Mutating a minibinder against an Aha1-like domain

The target is the Activator of Hsp90 ATPase homologue 1/2-like C-terminal domain-containing protein from the Terrabacteria group.

Target sequence: MTGFVATAETEIAASPERVWEVLTDPAQIRRFMFGAEVDTDWQPGSPIVWQGEYEGTRYEDKGTILAADPGKLLKLTHYSPLGGAPDLPENYHTLTYELTASEAGTHLSLSQDNNASPDEAEHARSMWTGHVDGIRAAAEGG

Starting binder sequence: SLFSYMEAYIEVASRLRRTIKRLRERVERGEFTDETLRDLEEIRTYMKILAFLSKMIYKMLKQ

Folding the sequences together gives this model.
């Protein structure tokens, strides 16, 4: 983790295994959070690619799977060329999903690094709160 | 996907803030050059991309 870190957390009334399925199973990914155009094998060291389209032109966000421990830890990097950022290490973010068994079922924590200031980290946290709420809804069956 | 739109939004918003800071610093120094004009064009581009991303995120959250 580098720079300022944004962290969004929630309690989910579902098992860590169910939450993991929402994060990684192709059918769940297409429905809920990663979308239909995620391409990866979820193995540490492997690439992960997201397809996008802006004004009729396709673009690809990309990263690397750093850790994938079922029901416990998903860690990956993300870079987007949208906006003209060069494909250089300083333009990547590391995202860490931590799943911990809890009395309610699962405590989910999502962290994103490489924010340039505390204010930018807070903005990112606010965005990620929506994402983790969506994962919660999907895992609990809506 | 919602994840990738949110990631792109966060990154482009950060770049916009950095470019605005750079523009402000140039103006405070009295620098009104081609570099200053490039900052303004960059800001315009980022704002258009953020509007697109915001629309896509909104649509997906309302589903």
């Amino acid at each position: 983790m580098t720079g300022f870190v944004a962290t969004a957390e929630t309690e989910i009334a579902a098992s860590p295994e169910r939450v993991w399925e929402v994060l990684t199973d192709p059918a769940q990914i297409r429905r809920f959070m990663f979308g239909a155009e995620v391409d990866t094998d979820w193995q540490p060291g492997s690439p992960i690619v997201w397809q996008g389209e802006y004004e009729g032109t396709r673009y690809e966000d990309k990263g690397t799977i750093l850790a994938a421990d079922p029901g416990k830890l998903l860690k990956l990097t993300h870079y987007s060329p949208l906006g003209g950022a060069p494909d250089l290490p300083e333009n990547y973010h590391t995202l860490t999903y931590e799943l911990t068994a809890s009395e309610a079922g699962t405590h989910l924590s999502l962290s994103q690094d490489n924010n340039a200031s505390p204010d930018e980290a807070e903005h990112a946290r606010s965005m990620w709160t929506g994402h983790v709420d969506g994962i919660r809804a999907a895992a609990e069956g809506g | 996907s919602l994840f990738s739109y949110m990631e792109a939004y966060i990154e482009v918003a950060s770049r916009l803030r950095r470019t605005i800071k750079r523009l402000r610093e140039r103006v405070e120094r009295g620098e009104f050059t081609d570099e200053t004009l490039r900052d303004l064009e960059e800001i315009r581009t980022y704002m258009k991309i953020l509007a697109f991303l915001s629309k896509m995120i909104y649509k997906m959250l309302k589903q």

Nothing here is measured in a lab: every structure and every outcome is a computed prediction.

Step 1. If the binder's alanine 8 is changed to serine, it is predicted to bind about as well as the starting design. Ala8, in the first helix, only grazes the target, while the serine hydroxyl hydrogen-bonds to the target's Asp61 and Ser80. Such bonds may do little more than replace bonds to water. The starting design remains the current lead.

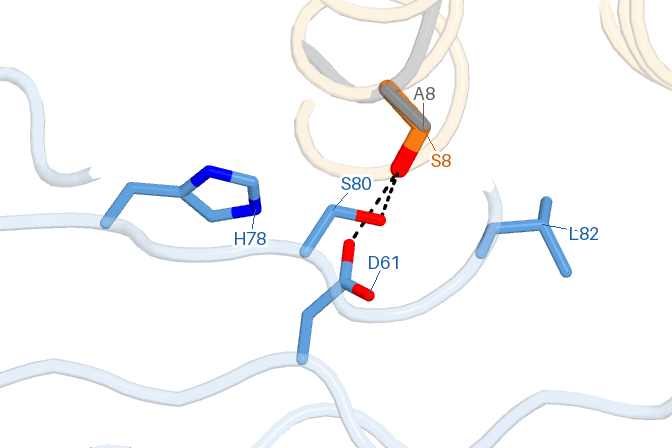
Alanine 8 to serine near target Asp61, His78, Ser80 and Leu82, with the old side chain gray, the new one orange and target residues blue. These views use one predicted model apiece and draw its polar contacts as dashes; the text goes by what most predictions agree on, which may be fewer bonds.

Step 2. Serine 4 to glycine is a predicted regression from the current lead. Ser4 rests against the target's Trp50, and without it the binder has no reliable placement. Glycine removes the side chain and may also loosen the start of the first helix.

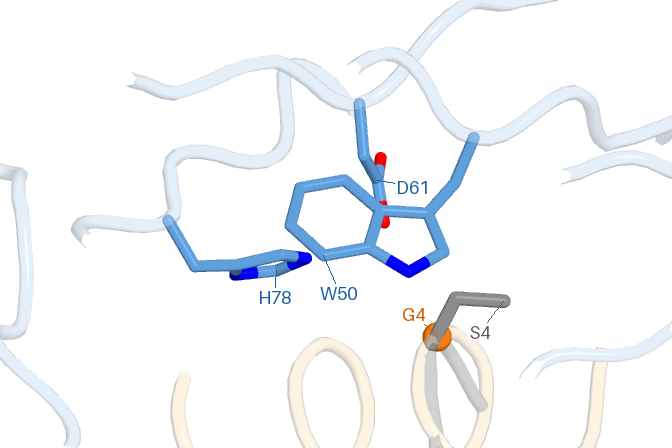
Serine 4 to glycine, with target Trp50, Asp61 and His78.

Step 3. With arginine 17 to histidine, predicted affinity declines. Arg17 lies against the target's Glu120, and the variant's position is uncertain. Histidine is shorter and mostly uncharged, so it probably suits this acidic surface less well.

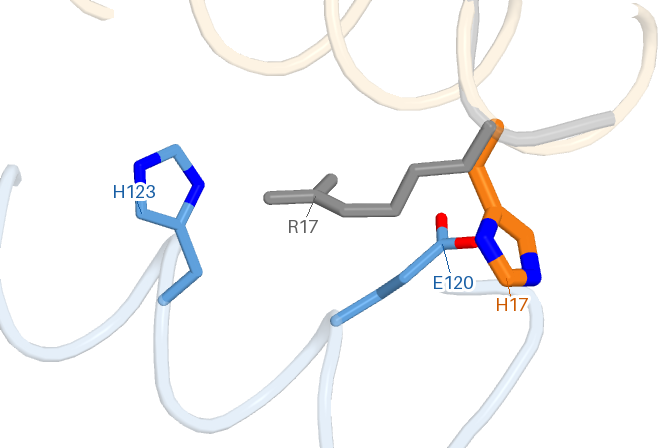
Arginine 17 to histidine, laid onto the earlier pose, with target Glu120 and His123.

Step 4. The mutations are glutamate 11 to aspartate, threonine 45 to histidine and isoleucine 49 to valine, and the predicted outcome is essentially no change. Asp11 keeps the hydrogen bond to target His93, and Val49, in the second helix, still meets target Tyr54 and Leu82. His45 adds a hydrogen bond to the Leu82 backbone, while the binder's Arg15 leaves target Ala85. None of these mutations is kept for now.

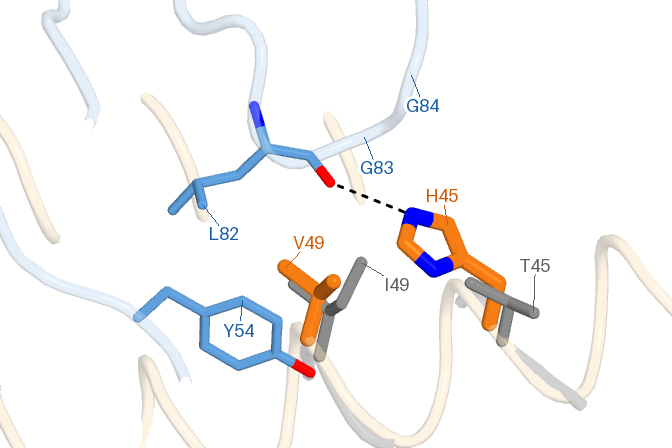
Isoleucine 49 to valine and threonine 45 to histidine, with target Tyr54, Leu82 and Gly83.

Step 5. If serine 14 becomes glycine, predicted binding goes up. Ser14 hydrogen-bonds to the target's Glu120, which glycine only brushes, but the binder's Arg18, one helical turn along, now forms a salt bridge with that glutamate. Removing the serine plausibly frees Glu120 for a charged partner. This variant becomes the current lead.

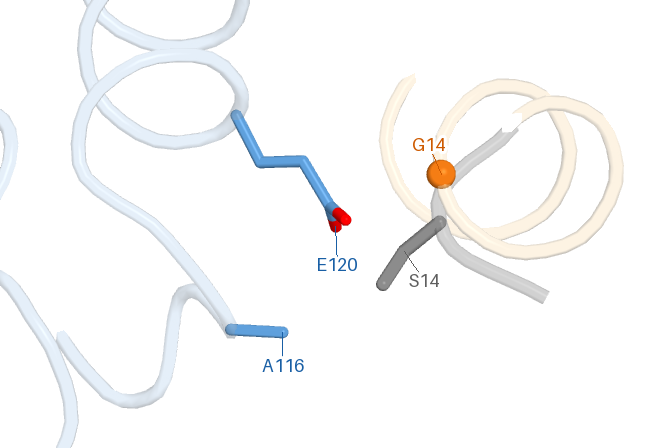
Serine 14 to glycine, with target Ala116 and Glu120.

Step 6. If isoleucine 57 is changed to methionine, the binder is expected to bind equally well. The longer side chain turns a glancing contact with target Met127 into real packing. The first helix already covers that residue, which may be why this adds little. Ile57 stays.

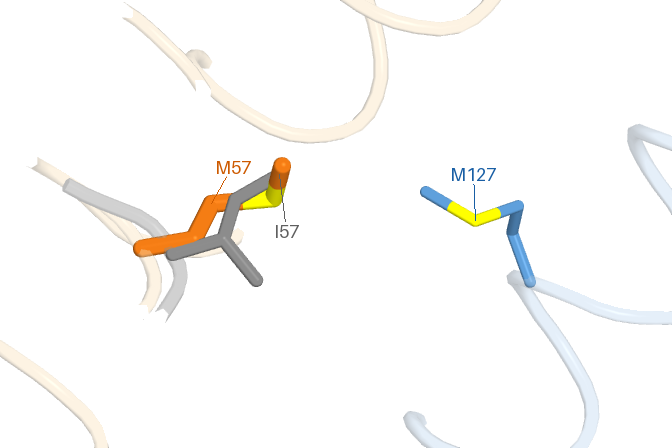
Isoleucine 57 to methionine, with target Met127.

Step 7. Glutamate 11 to aspartate, isoleucine 49 to valine and methionine 60 to alanine together give a predicted improvement. Asp11 and Val49 keep their predecessors' target partners. Met60 skims target Arg31 and Phe32, Ala60 skims only Phe32, and the binder's Arg15 again leaves target Ala85. These contacts do not explain the gain. It is tempting to credit Ala60, since the other two appeared in step 4, but that variant carried His45 and lacked Gly14. All three join the current lead.

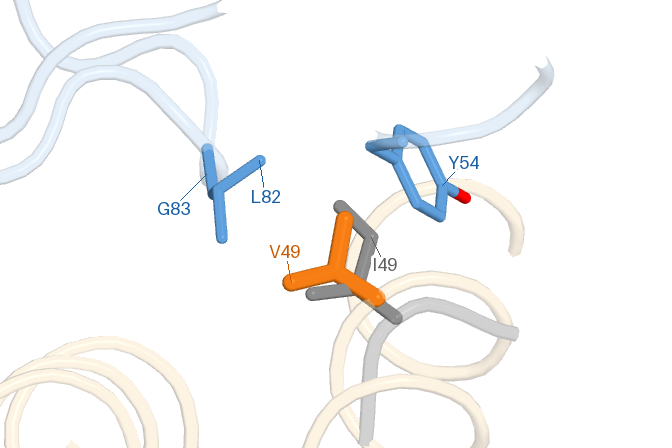
Isoleucine 49 to valine, with target Tyr54, Leu82 and Gly83.

Step 8. With phenylalanine 3 to leucine, serine 4 to isoleucine and methionine 56 to leucine, predicted affinity falls sharply. In the current lead, Phe3 fills a largely hydrophobic pocket that includes target Phe34, Trp50, Leu95 and Trp128, Ser4 sits against Trp50, and Met56 has no lasting contact. The variant cannot be placed reliably, and the blame cannot be assigned to one mutation.

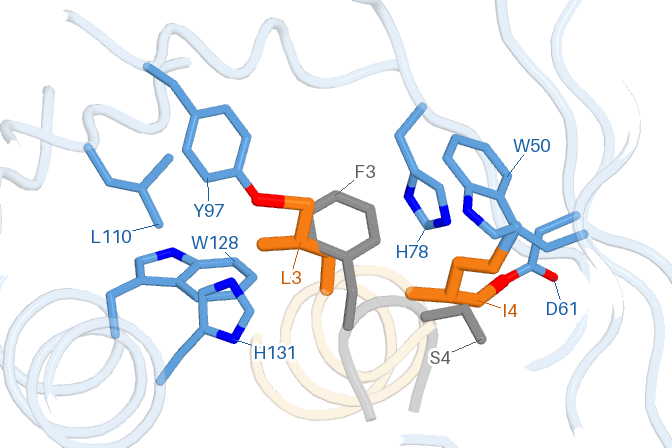
Phenylalanine 3 to leucine and serine 4 to isoleucine, with target Trp50, Asp61, His78, Tyr97 and Trp128.

Step 9. The mutations are tyrosine 5 to phenylalanine, arginine 17 to glutamate and methionine 56 to leucine, and the predicted outcome is a large decline. No dependable pose emerges. Tyr5 only grazes target Tyr59, but Arg17 by now forms a salt bridge with target Asp119 as well as lying against Glu120. Reversing its charge is the likeliest cause, though this step does not isolate it.

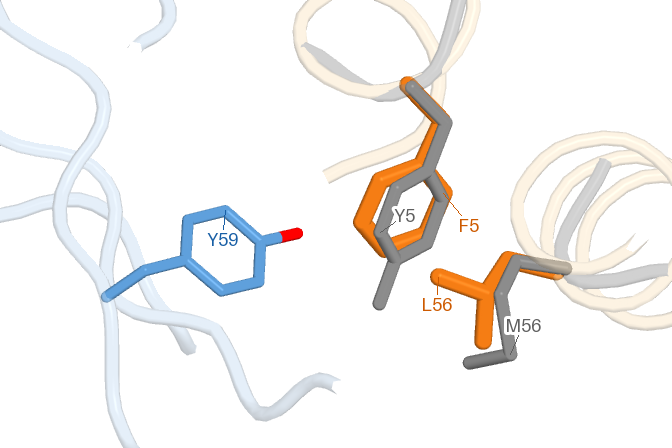
Tyrosine 5 to phenylalanine and methionine 56 to leucine, laid onto the earlier pose, with target Tyr59.

Step 10. If glutamate 7 to methionine, arginine 18 to valine and phenylalanine 52 to aspartate are applied, predicted binding drops steeply. Glu7 normally meets target His78, His93 and Trp128, Arg18 pairs with Glu120, and Phe52 covers Tyr54, Tyr59 and Leu82. The variant has no convincing placement. Losing the salt bridge or putting a charge on that hydrophobic patch could each be responsible.

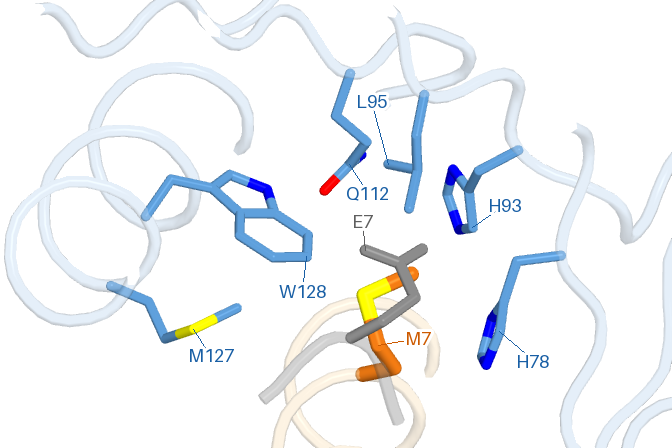
Glutamate 7 to methionine, with target His78, His93, Leu95, Gln112 and Trp128.

Step 11. If phenylalanine 3 to leucine, tyrosine 5 to phenylalanine and glutamate 7 to methionine are combined, the binder is predicted to bind better. Leu3 keeps target Phe34, Leu95 and Trp128 and packs against Met33, giving up Trp50 and other parts of the pocket. Phe5 still only grazes Tyr59. Met7 keeps target His78 and Trp128 and trades His93 for Leu95 and Gln112, and an uncharged chain plausibly suits this greasy site better than a carboxylate. The credit is shared, and all three enter the current lead. Each appeared in one of steps 8 to 10, so a poor combination can conceal usable mutations.

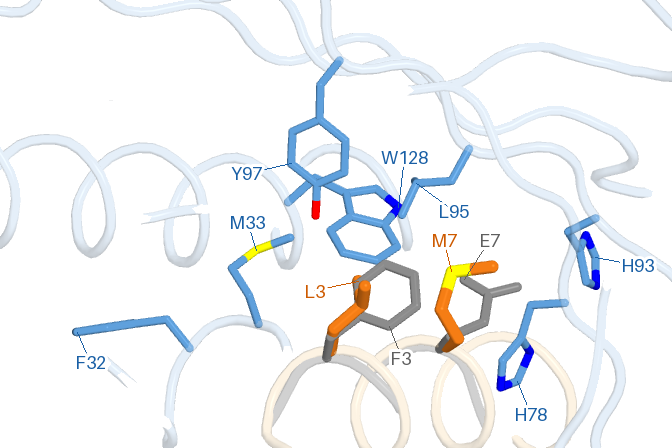
Phenylalanine 3 to leucine and glutamate 7 to methionine, with target Met33, His78, His93, Leu95 and Trp128.

Step 12. Arginine 17 to glutamate, by itself, is a large predicted regression. The salt bridge to target Asp119 and the packing against Glu120 vanish, probably because like charges repel. Far along the helix, the binder's Ser1 also loses hydrogen bonds to target Met33 and Glu37. This supports the suspicion raised in step 9.

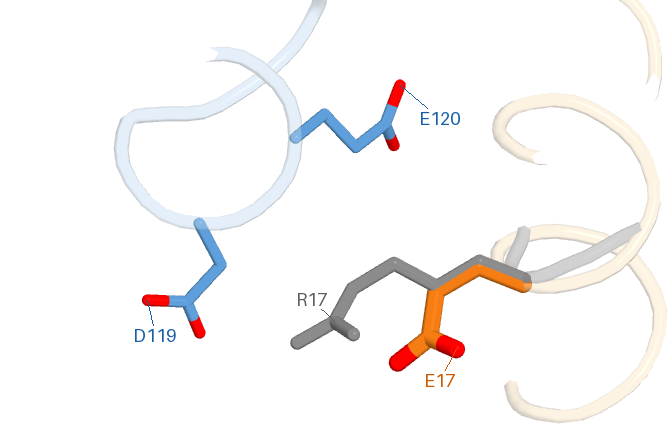
Arginine 17 to glutamate, with target Asp119 and Glu120.

Step 13. With valine 12 to alanine, alanine 13 to serine and serine 54 to alanine, predicted affinity declines greatly. Locally things look better: Ala12 packs against target Gly83 and Ser13 hydrogen-bonds to His123, both previously slight contacts, while binder position 54 stays clear of the target. However, the binder's Ser1 swaps its hold on target Met33, Phe34 and Glu37 for Ala36 and Tyr59. That rearrangement may matter, but the contacts give no clear cause.

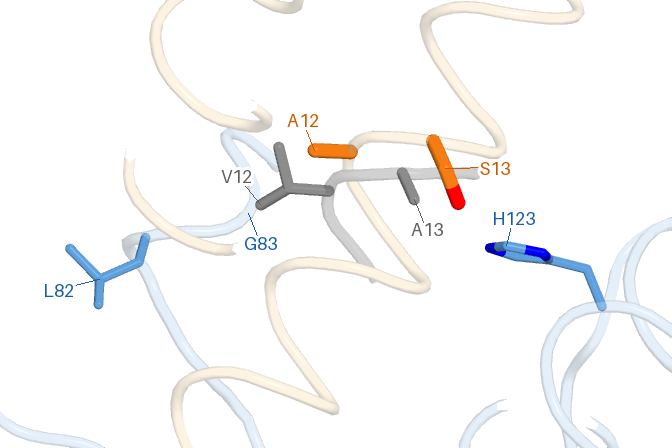
Valine 12 to alanine and alanine 13 to serine, with target Leu82, Gly83 and His123.

Step 14. The mutations are serine 4 to isoleucine, arginine 15 to asparagine and methionine 56 to leucine, and the predicted outcome is a steep decline. Ile4 meets target Tyr59 and Asp61 instead of Trp50, Asn15 loses arginine's hydrogen bond to Asn91, and Leu56 just brushes Tyr54. The binder shifts, with Leu3 leaving target Leu95 and Met6 leaving Trp128. The branched isoleucine may be too bulky for the serine's place.

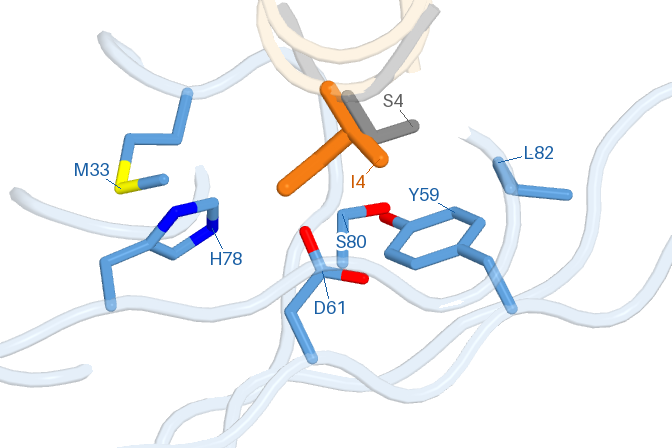
Serine 4 to isoleucine, with the old binder laid onto the new pose and target Met33, Tyr59, Asp61 and His78.

Step 15. If serine 4 to isoleucine, valine 12 to alanine and arginine 17 to glutamate are applied, predicted binding goes far down. Ala12 packs against target Gly83, and Glu17 loses the acidic pair, a mutation already costly alone. Ile4 again leaves Trp50, and the binder's Leu3 slides from target Phe34 and Leu95 toward Met127 and His131. Ile4 is the only mutation shared with step 14, which suggests that it drives the shift.

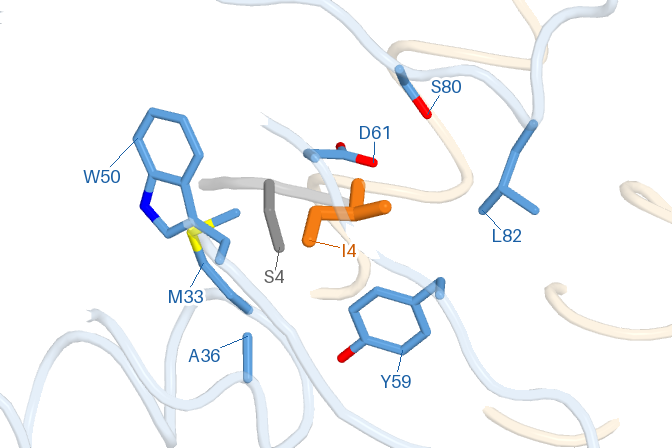
Serine 4 to isoleucine, with target Met33, Trp50, Tyr59 and Asp61.

Step 16. If alanine 13 to serine, arginine 17 to tyrosine and leucine 53 to phenylalanine are combined, the binder is expected to bind much worse. Its placement becomes uncertain. Tyrosine cannot replace the salt bridge to target Asp119, in keeping with the other losses at position 17. Ser13 beside target His123, or a larger ring where Leu53 meets target Leu82, may also contribute.

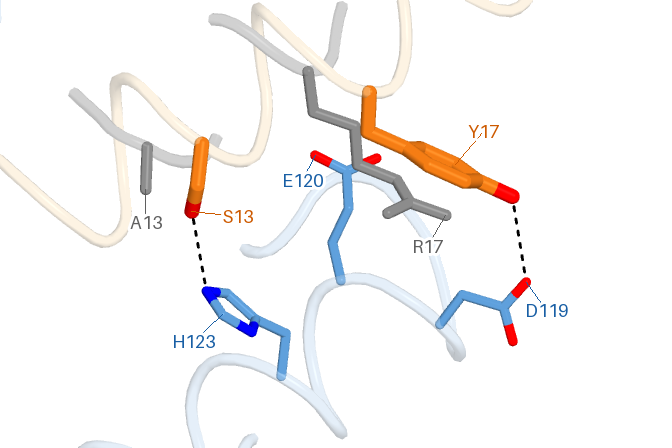
Arginine 17 to tyrosine and alanine 13 to serine, with target Asp119, Glu120 and His123.

Step 17. Lysine 21 to glutamate gives no real predicted change from the current lead. Neither side chain holds a steady contact with the target. Charge reversal, so costly one turn away at position 17, seems harmless off the interface. Lys21 stays.

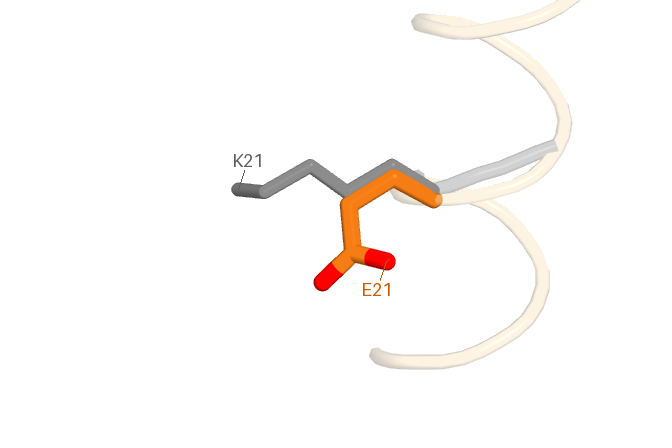
Lysine 21 to glutamate, with no target residue close enough to be drawn.

Step 18. With valine 12 to alanine, arginine 18 to glutamine and valine 49 to leucine, predicted affinity falls a long way. No trustworthy pose is found. Glutamine lacks the charge that pairs Arg18 with target Glu120, a plausible cause. But Ala12, near target Gly83, also features in two earlier declines, and Leu49 could fit differently against target Tyr54 and Leu82.

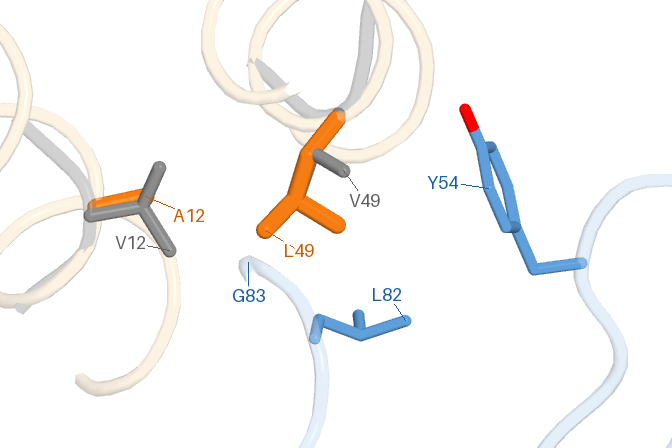
Valine 49 to leucine and valine 12 to alanine, laid onto the earlier pose, with target Tyr54, Leu82 and Gly83.

Step 19. The mutations are alanine 13 to tyrosine, arginine 18 to isoleucine and glutamine 63 to glutamate, and the predicted outcome is a large decline. The binder again lacks a reliable position. Isoleucine cannot form the salt bridge to target Glu120, and tyrosine may crowd His123. The terminal Gln63 only grazes target Arg31, so it seems a less likely culprit.

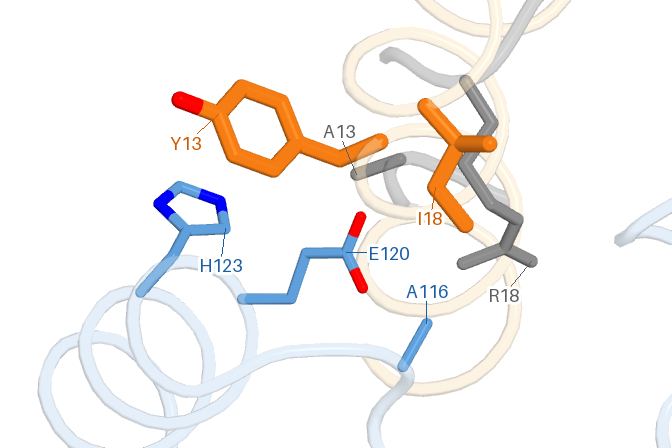
Arginine 18 to isoleucine and alanine 13 to tyrosine, with target Ala116, Glu120 and His123.

The best design overall is the lead from step 11, which carries Leu3, Phe5, Met7, Asp11, Gly14, Val49 and Ala60. It is predicted to bind far better than the starting design, with a confidently modelled interface.

Final binder sequence: SLLSFMMAYIDVAGRLRRTIKRLRERVERGEFTDETLRDLEEIRTYMKVLAFLSKMIYKALKQ

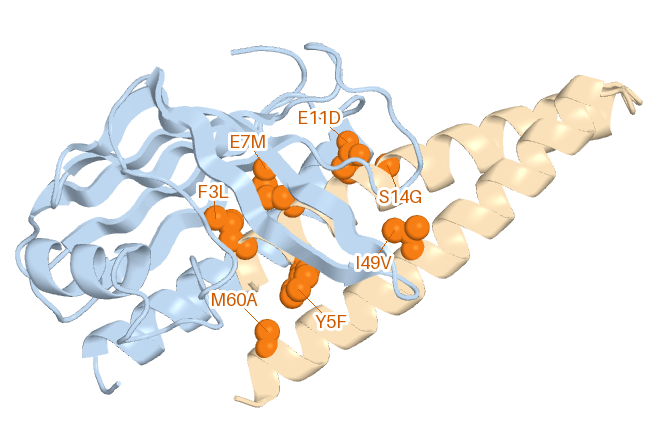
The final complex, with the target pale blue, the binder pale orange and side chains that differ from the start as orange spheres.

The predictions favor a binder whose first helix presents hydrophobic side chains, Leu3, Met6, Met7 and Ile10, around the target's Trp128, Leu95 and Met127. On the polar side, the binder's Ser1 hydrogen-bonds to target Met33 and Glu37, Asp11 to His93, and Arg15 to Asn91. From the second helix, Val49, Phe52 and Leu53 cover the target's patch of Tyr54, Tyr59 and Leu82. Several of these positions are never varied alone, so their roles are inferred from the modelled contacts.

The clearest predicted preference is for arginine at binder position 17, facing the target's acidic Asp119 and Glu120. Arg18 appears to matter too, though it is only replaced in combinations, and glycine at 14 seems to let it reach Glu120. Serine is preferred at position 4, against target Trp50.

The predictions argue against removing either arginine, above all for an acidic residue at 17, and against glycine or isoleucine at 4. Combinations that alter Val12 or Ala13, or introduce Asp52 or Leu56, also fare badly, although none of those mutations is isolated. Extra contacts, as at positions 8 and 57, do not by themselves bring a predicted gain.